Interviewer: How does a small protein grip a surface where greasy side chains and exposed loop backbone lie beside a helix full of charges? That is the problem posed by our target, a polyketide cyclase/dehydrase/lipid transport protein from Actinomycetes.

The target sequence is: MTRDSRHISVTIERPAADVYTYAADPSNLPQWAAGLANSAVEFDDGEWVAESPMGRVRVSFARRNDFGVLDHTVTLPSGESVFNPLRVISYGDSCEVVFTVRRRPSMTEAEFDSDADAVSRDLASLKRRCEAH

The starting design, a 73-residue helical minibinder, is: SKPSALVLFNAYRFVMSALLDENEEKGKEFYKKLAEVPEGEKAKYLIKMLDKLYKEGRISKKEYESQVKVLKQ

A model of the two together, with the target as the first chain:
């Protein structure tokens, strides 16, 4: 089993606290995470649920915190889940947002590259949303 | 053999991302059409969308080949 990670980052020209507050609200996910675009997001029985054309997806974030931790688990209808480390790191009046993409044991290099590309696009969207308001 | 739910979701995410780069209306149309596709046909529909995106120059050859390969396994 090969353990590989890629740390995909973007600089957002807004204070870290503002970016954290926006991204920590799961109802904002459809605005910047392409996998949940156009999905209704609702709080259901203690979990956040997004209605996607691939089925109901559950999202669980780390407890709200002052350390910029937005680590979250996405659970598919199959019961398969993915843990995504996500951090907002203060950098003066701006911040750096870092998403860690992990290669799962069954992933080919092409699958890993494709996942990283999708994450990069999502982070670019998050930057645009935060910088536009 | 059929792709796993995770493979299907990742392909969906990739196609949606490329469509949203064009405009929001393409994303909305894709969402609605895919929601109507039977579960067993979703992989085939996603490949159709990848073919279209590649022909239109919206995704690279490498991206296209890797996505189609994982959907066909």
């Amino acid at each position: 089993m090969t353990r590989d990670s890629r740390h995909i980052s973007v600089t957002i020209e807004r204070p870290a606290a503002d970016v954290y507050t926006y991204a920590a609200d799961p109802s904002n996910l459809p605005q910047w995470a392409a996998g949940l675009a156009n999905s209704a997001v609702e709080f259901d029985d203690g979990e956040w649920v997004a209605e996607s054309p691939m089925g109901r997806v559950r999202v669980s974030f780390a407890r709200r915190n002052d350390f910029g931790v937005l680590d979250h688990t996405v659970t598919l209808p199959s019961g398969e889940s993915v843990f995504n480390p996500l951090r907002v790191i203060s950098y003066g009046d701006s911040c750096e947002v870092v998403f860690t993409v992990r290669r799962r044991p069954s992933m080919t290099e092409a699958e890993f590259d494709s996942d990283a590309d999708a994450v990069s696009r999502d982070l670019a969207s998050l930057k645009r949303r935060c910088e536009a308001h | 053999s059929k792709p796993s739910a995770l493979v299907l979701f990742n392909a969906y995410r990739f196609v949606m991302s490329a469509l949203l780069d064009e405009n929001e209306e393409k994303g909305k149309e894709f969402y609605k059409k895919l929601a109507e596709v039977p579960e067993g046909e979703k992989a085939k529909y996603l490949i159709k969308m990848l073919d279209k995106l590649y022909k239109e120059g919206r995704i690279s050859k490498k991206e296209y080949e890797s996505q189609v390969k994982v959907l066909k396994q």

Designer: Every structure and binding outcome here is a computed prediction, not an assay result. Mutations are always in the binder, and the residues they touch belong to the target.

Interviewer: The first mutant is A35->K, in helix 2, where alanine rests against the target's P53. What happens?

Designer: Predicted affinity is higher, so K35 enters the parent sequence. Lysine still touches P53, and the binder's L6 gains contact with M107, but the contacts offer no clear explanation.

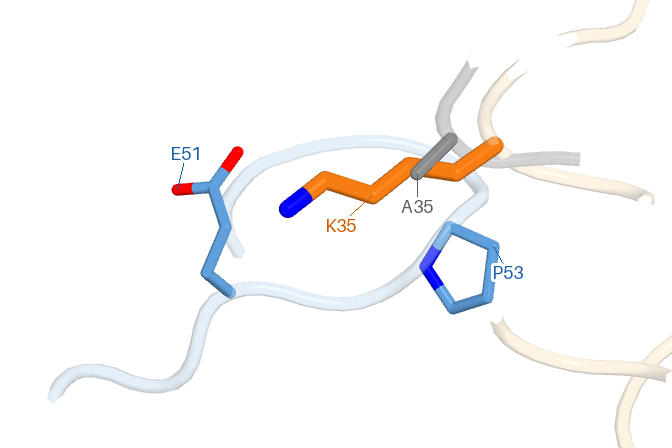
A35->K near target E51 and P53, with the old side chain gray, the new one orange and target residues blue. Only one of the repeated predictions is pictured each time, with dashes for its possible hydrogen bonds; the discussion ignores those that don't recur across predictions.

Interviewer: What about F9->Y with Q67->N? F9, in helix 1, nestles among G35, M54, V57 and L76. Q67, in helix 4, hydrogen-bonds to the side chain and backbone of S114.

Designer: The pair is predicted to improve binding, and both are kept. Y9 retains the ring's contacts and adds a hydrogen bond to the G35 backbone, while N67 keeps only the bond to the S114 side chain. Tyrosine plausibly suits a greasy patch edged by backbone, though neither mutation can be credited alone.

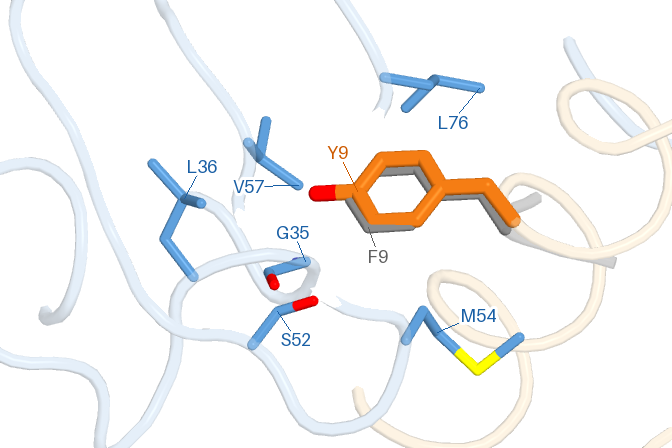
F9->Y among target G35, M54, V57 and L76.

Interviewer: And Y31->F? This helix 2 tyrosine lies against N38, S52 and P53 and hydrogen-bonds to the E51 backbone.

Designer: Predicted binding is essentially unchanged, and the parent sequence stays. F31 loses the hydrogen bond but adds contacts with A37 and S39, which may compensate. The binder's Y12 also loses its bond to G35.

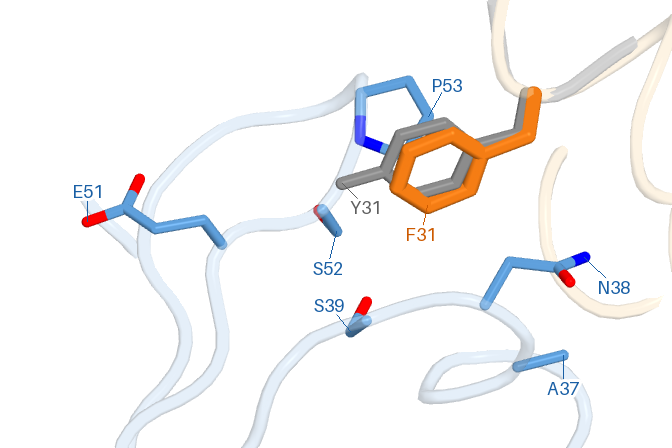
Y31->F beside target A37, N38, S39, E51 and P53.

Interviewer: Next come S4->Y, Y12->H, S66->Q and N67->Y. Y12, in helix 1, bonds to the G35 backbone and touches P53 and M54. S4, in a loop, grazes E80, S66 in helix 4 skims A110, D113, S114 and D117, and N67 bonds to S114.

Designer: Predicted affinity is lower, so none is kept. H12 holds the backbone bond but loses P53, and Y4 finds no steady partner. Q66 bonds to D117, and Y67 to the backbone of S114 and A118. Reduced cover of P53 may outweigh those new bonds, but the causes cannot be separated.

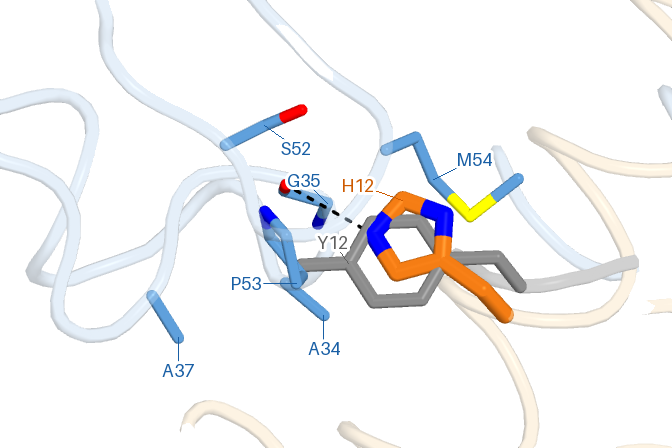
Y12->H beside target G35, P53 and M54.

Interviewer: How about L6->Q, N10->R, R13->T and K62->T? In helix 1, L6 touches L76, E80 and V82, N10 touches D115, and R13 forms salt bridges with D115 and D122. K62, in helix 4, pairs with D113.

Designer: Predicted binding is greatly reduced, and the mutant is dropped. Both threonines lose the salt bridges. Q6 bonds to R104 but leaves E80 and V82, while R10 pairs with D115 yet sits near the positive R104. Lost charge pairs, thinner nonpolar contact and repulsion could all contribute.

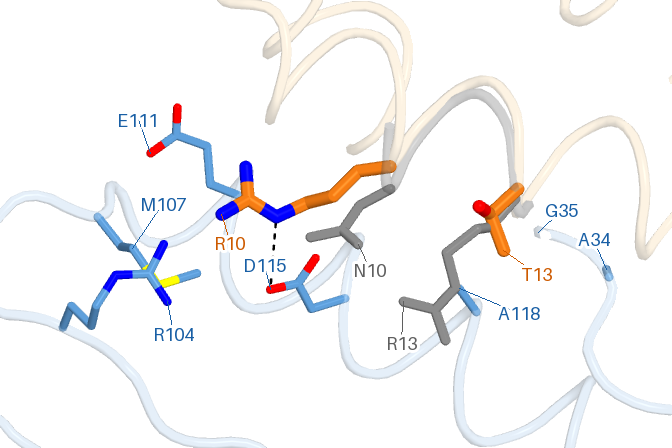
R13->T and N10->R with target A34, G35, R104, D115 and A118.

Interviewer: Then S17->G, R58->Q, S66->T and K69->E? S17 in helix 1 touches R121, which the loop residue R58 only brushes. In helix 4, S66 skims the target helix and K69 touches A110.

Designer: Predicted binding is improved, and all four join the parent sequence. T66 settles against A110, D113 and S114, and E69 still touches A110. G17 and Q58 make only glancing contact, while the binder's L6 gains M107. Threonine's extra methyl may tighten the fit, though its effect is not isolated.

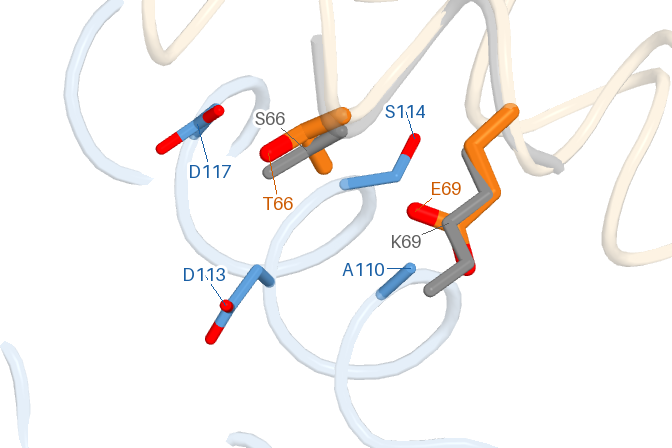
S66->T and K69->E facing target A110, D113, S114 and D117.

Interviewer: What do Y12->F and M16->L do? Y12 has its bond to G35, and M16, a helical turn along, touches A34 and A37.

Designer: They are predicted to impair binding and are left behind. F12 keeps the ring contacts but cannot make the hydrogen bond, and L16 hardly reaches the alanines. The missing hydroxyl, leucine's shorter reach, or both may be responsible.

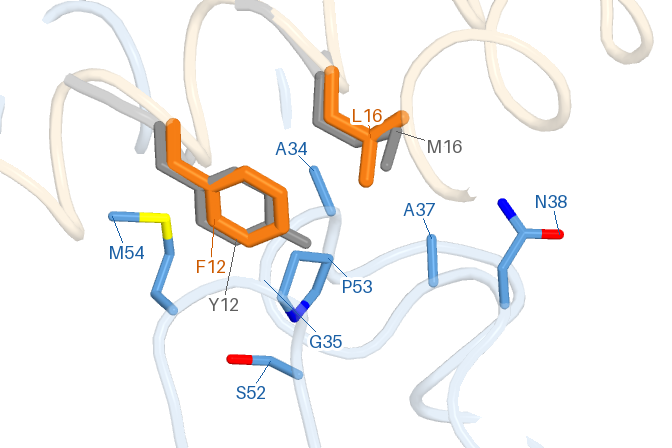
Y12->F and M16->L near target A34, G35, A37, P53 and M54.

Interviewer: Consider Y12->L, R13->Y, K35->L and K42->V. Y12 and K35 touch P53, and R13 pairs with D115 and D122. K42, in helix 3, bonds to the P53 backbone and touches M54.

Designer: Predicted affinity is far lower, and the parent sequence stands. The mutant cannot be placed reliably on the target, so its contacts are unknown. Removing several polar anchors together is a possible cause.

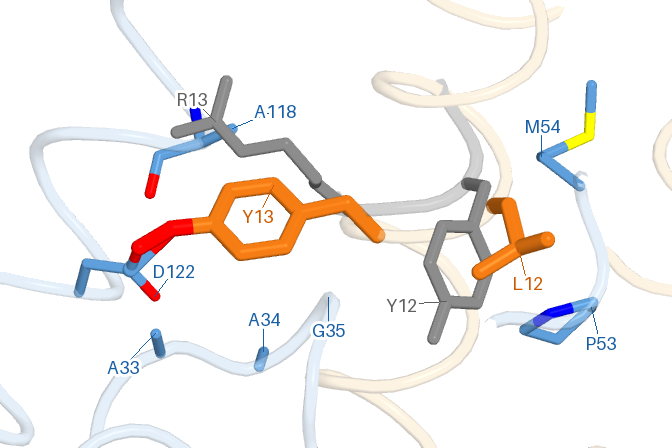
R13->Y and Y12->L with target G35, P53, M54, A118 and D122.

Interviewer: And K35->R alone, where lysine leans on P53?

Designer: Predicted affinity is about the same, so lysine stays. Arginine touches the same proline, and apparently offers nothing extra.

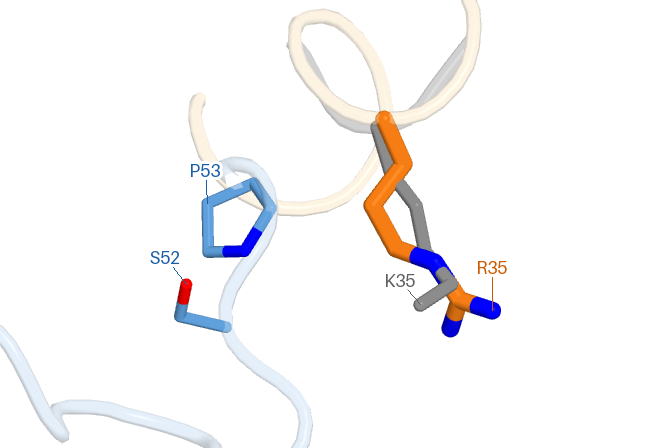
K35->R beside target S52 and P53.

Interviewer: What of K28->Q with N67->Q? K28, in helix 2, grazes N38, and N67 bonds to S114.

Designer: Predicted binding holds steady, and neither is adopted. Q28 remains peripheral, while Q67 adds bonds to D117 and the S114 backbone. Such bonds may do little more than replace bonds to water.

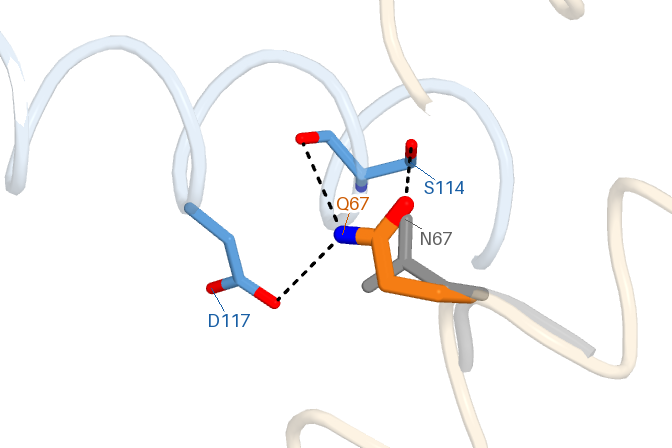
N67->Q beside target S114 and D117.

Interviewer: How does N10->L fare? The asparagine sits against D115.

Designer: It is predicted to impair binding severely, so N10 stays. Leucine still touches D115, but the binder's L6 loses V82, R104 and M107, and its R13 gains contacts with A34 and G35. I infer that a greasy group suits this carboxylate poorly and shifts how helix 1 sits.

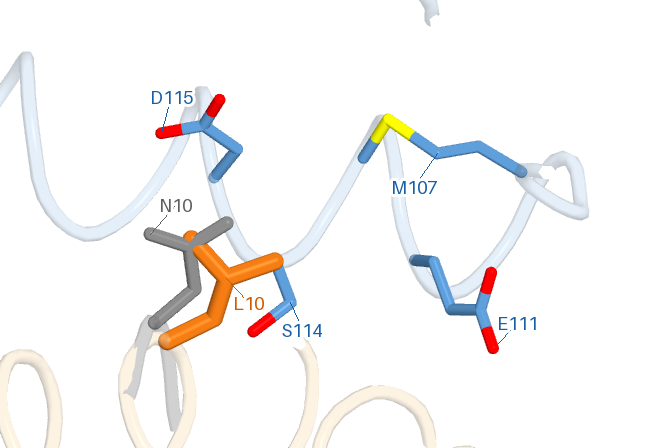
N10->L among target M107, E111, S114 and D115.

Interviewer: Now take L6->F with A18->R, both in helix 1. L6 contacts L76, E80, V82, R104 and M107, and A18 touches R121.

Designer: Predicted affinity is lower, and both are dropped. F6 reaches V74 and S81 but loses R104 and M107. R18 has no stable contact, and the binder's F14 and E63 lose their hold on R121. The ring may fit poorly, or the new arginine may disturb the target's R121.

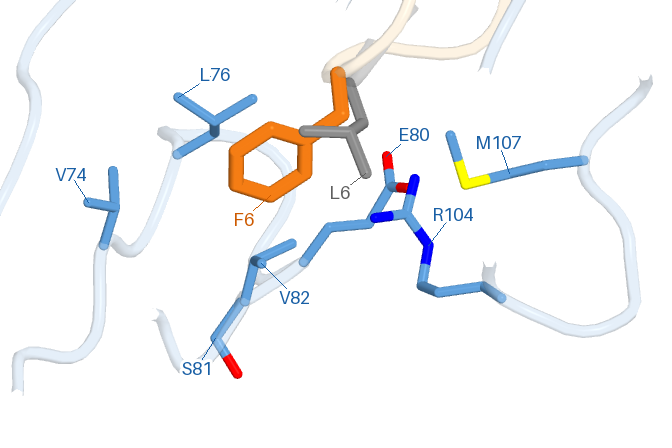
L6->F among target V74, L76, V82, R104 and M107.

Interviewer: What if that same leucine changes through L6->R, together with F14->Q? F14, in helix 1, covers D117, A118 and R121.

Designer: Predicted binding is reduced, so neither carries forward. R6 gains a salt bridge to D115 but lies near the positive R104 and loses M107. Q14 loses R121, and the binder's E24 no longer pairs with R129. Repulsion and lost contact may outweigh the new bridge.

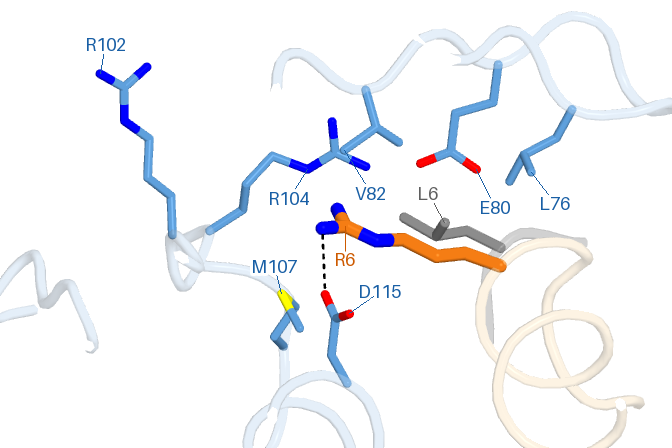
L6->R with target L76, E80, V82, R104 and D115.

Interviewer: How about Y9->F, Y31->W, K35->S and E69->K? Y9 and Y31 bond to the backbone of G35 and E51 respectively, K35 touches P53, and E69 touches A110.

Designer: There is no clear change in predicted binding, and the parent sequence is retained. F9 keeps its nonpolar contacts, though neither it nor the binder's Y12 now bonds to G35. W31 trades the E51 bond for bonds to S39 and the A37 backbone, while S35 and K69 keep the old partners. Gains and losses may cancel.

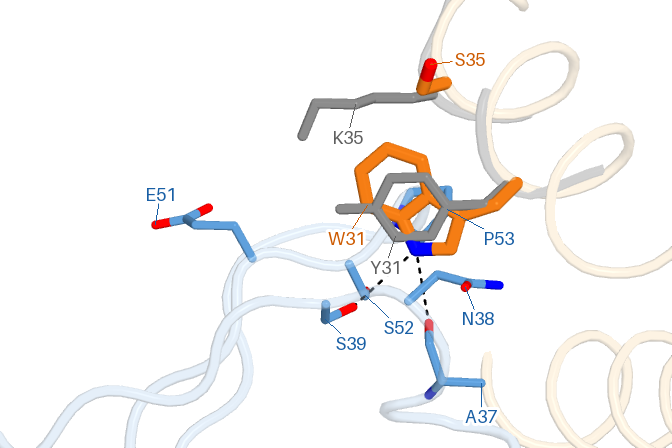
Y31->W and K35->S near target A37, S39, E51 and P53.

Interviewer: And R13->K with K28->L? R13 bridges D115 and D122, while K28 only brushes N38.

Designer: This mutant has lower predicted affinity and is set aside. K13 touches G35 and A118 but makes neither salt bridge, and L28 rests on N38. Arginine's broad charged group probably spans the aspartates in a way lysine cannot, although L28 may share the blame.

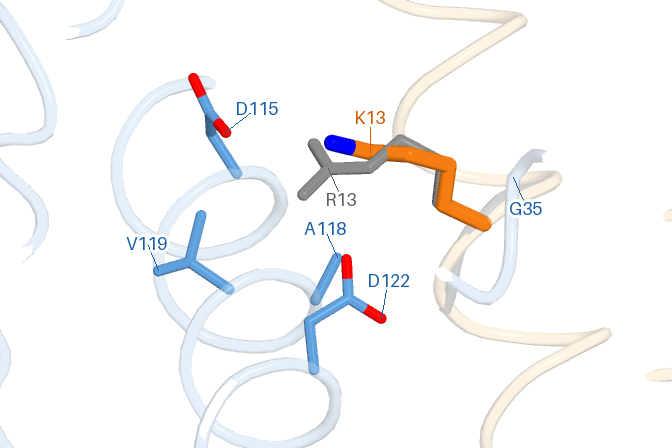
R13->K with target G35, D115, A118 and D122.

Interviewer: What happens with Y12->M, D21->Y, I59->Q and T66->K? Y12 bonds to G35, and D21 in helix 1 pairs with R121 and R128. The loop residue I59 grazes R121, and T66 touches A110, D113 and S114.

Designer: Predicted binding is sharply reduced, and none is kept. M12 lacks the hydrogen bond, Y21 merely touches R128, Q59 stays marginal and K66 contacts only D113. The binder's E24 also loses R129. Broken salt bridges are a likely contributor, though no single mutation can be blamed.

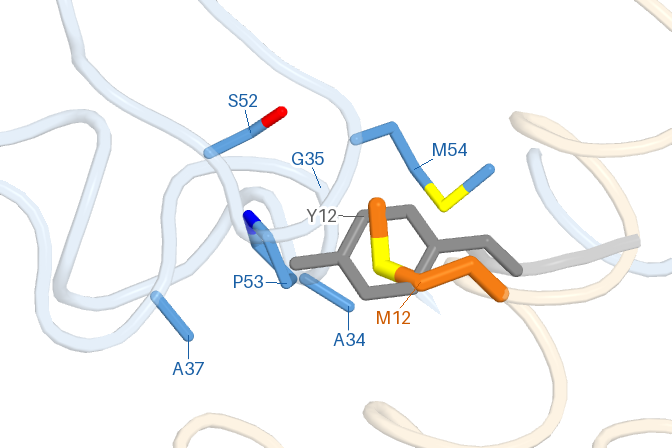
Y12->M beside target G35, P53 and M54.

Interviewer: Which design comes out best overall?

Designer: The one carrying F9->Y, S17->G, A35->K, R58->Q, S66->T, Q67->N and K69->E. Its predicted affinity is far higher than the starting design's, and its interface is modelled with confidence.

Its sequence is: SKPSALVLYNAYRFVMGALLDENEEKGKEFYKKLKEVPEGEKAKYLIKMLDKLYKEGQISKKEYETNVEVLKQ

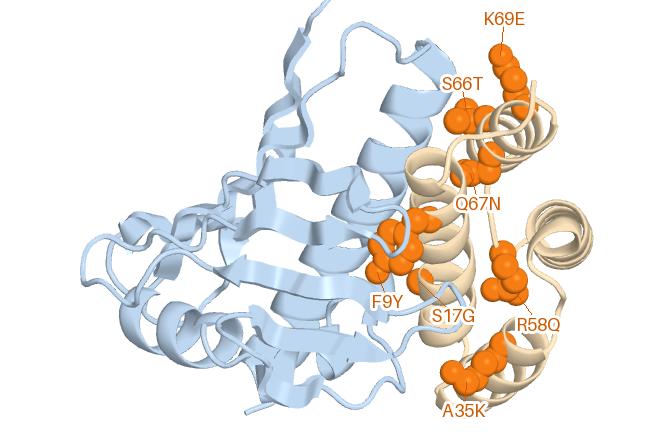
The whole final complex, with the target pale blue, the binder pale orange and side chains that differ from the start as orange spheres.

Interviewer: So what does this target want from a binder?

Designer: The predictions favor an interface carried by helix 1. That means leucine at 6 against L76, V82 and M107, an aromatic ring at 9, and tyrosine at 12 over G35, P53 and M54. Phenylalanine at 14 and methionine at 16 extend the contact. Facing the target's charges, they favor asparagine at 10, arginine at 13 for D115 and D122, and aspartate at 21 for R121 and R128. Threonine at 66 appears to suit the target helix, while binder position 31 accepts different aromatics, 35 lysine or arginine, and 67 either amide.

Most of these preferences are inferred from combined mutations, so the clearest predicted warning is against leucine at 10. The predictions also disfavor mutants that bring positive charge near the target's R104, replace the binder's L6 or Y12, or give up the salt bridges of its R13 and D21.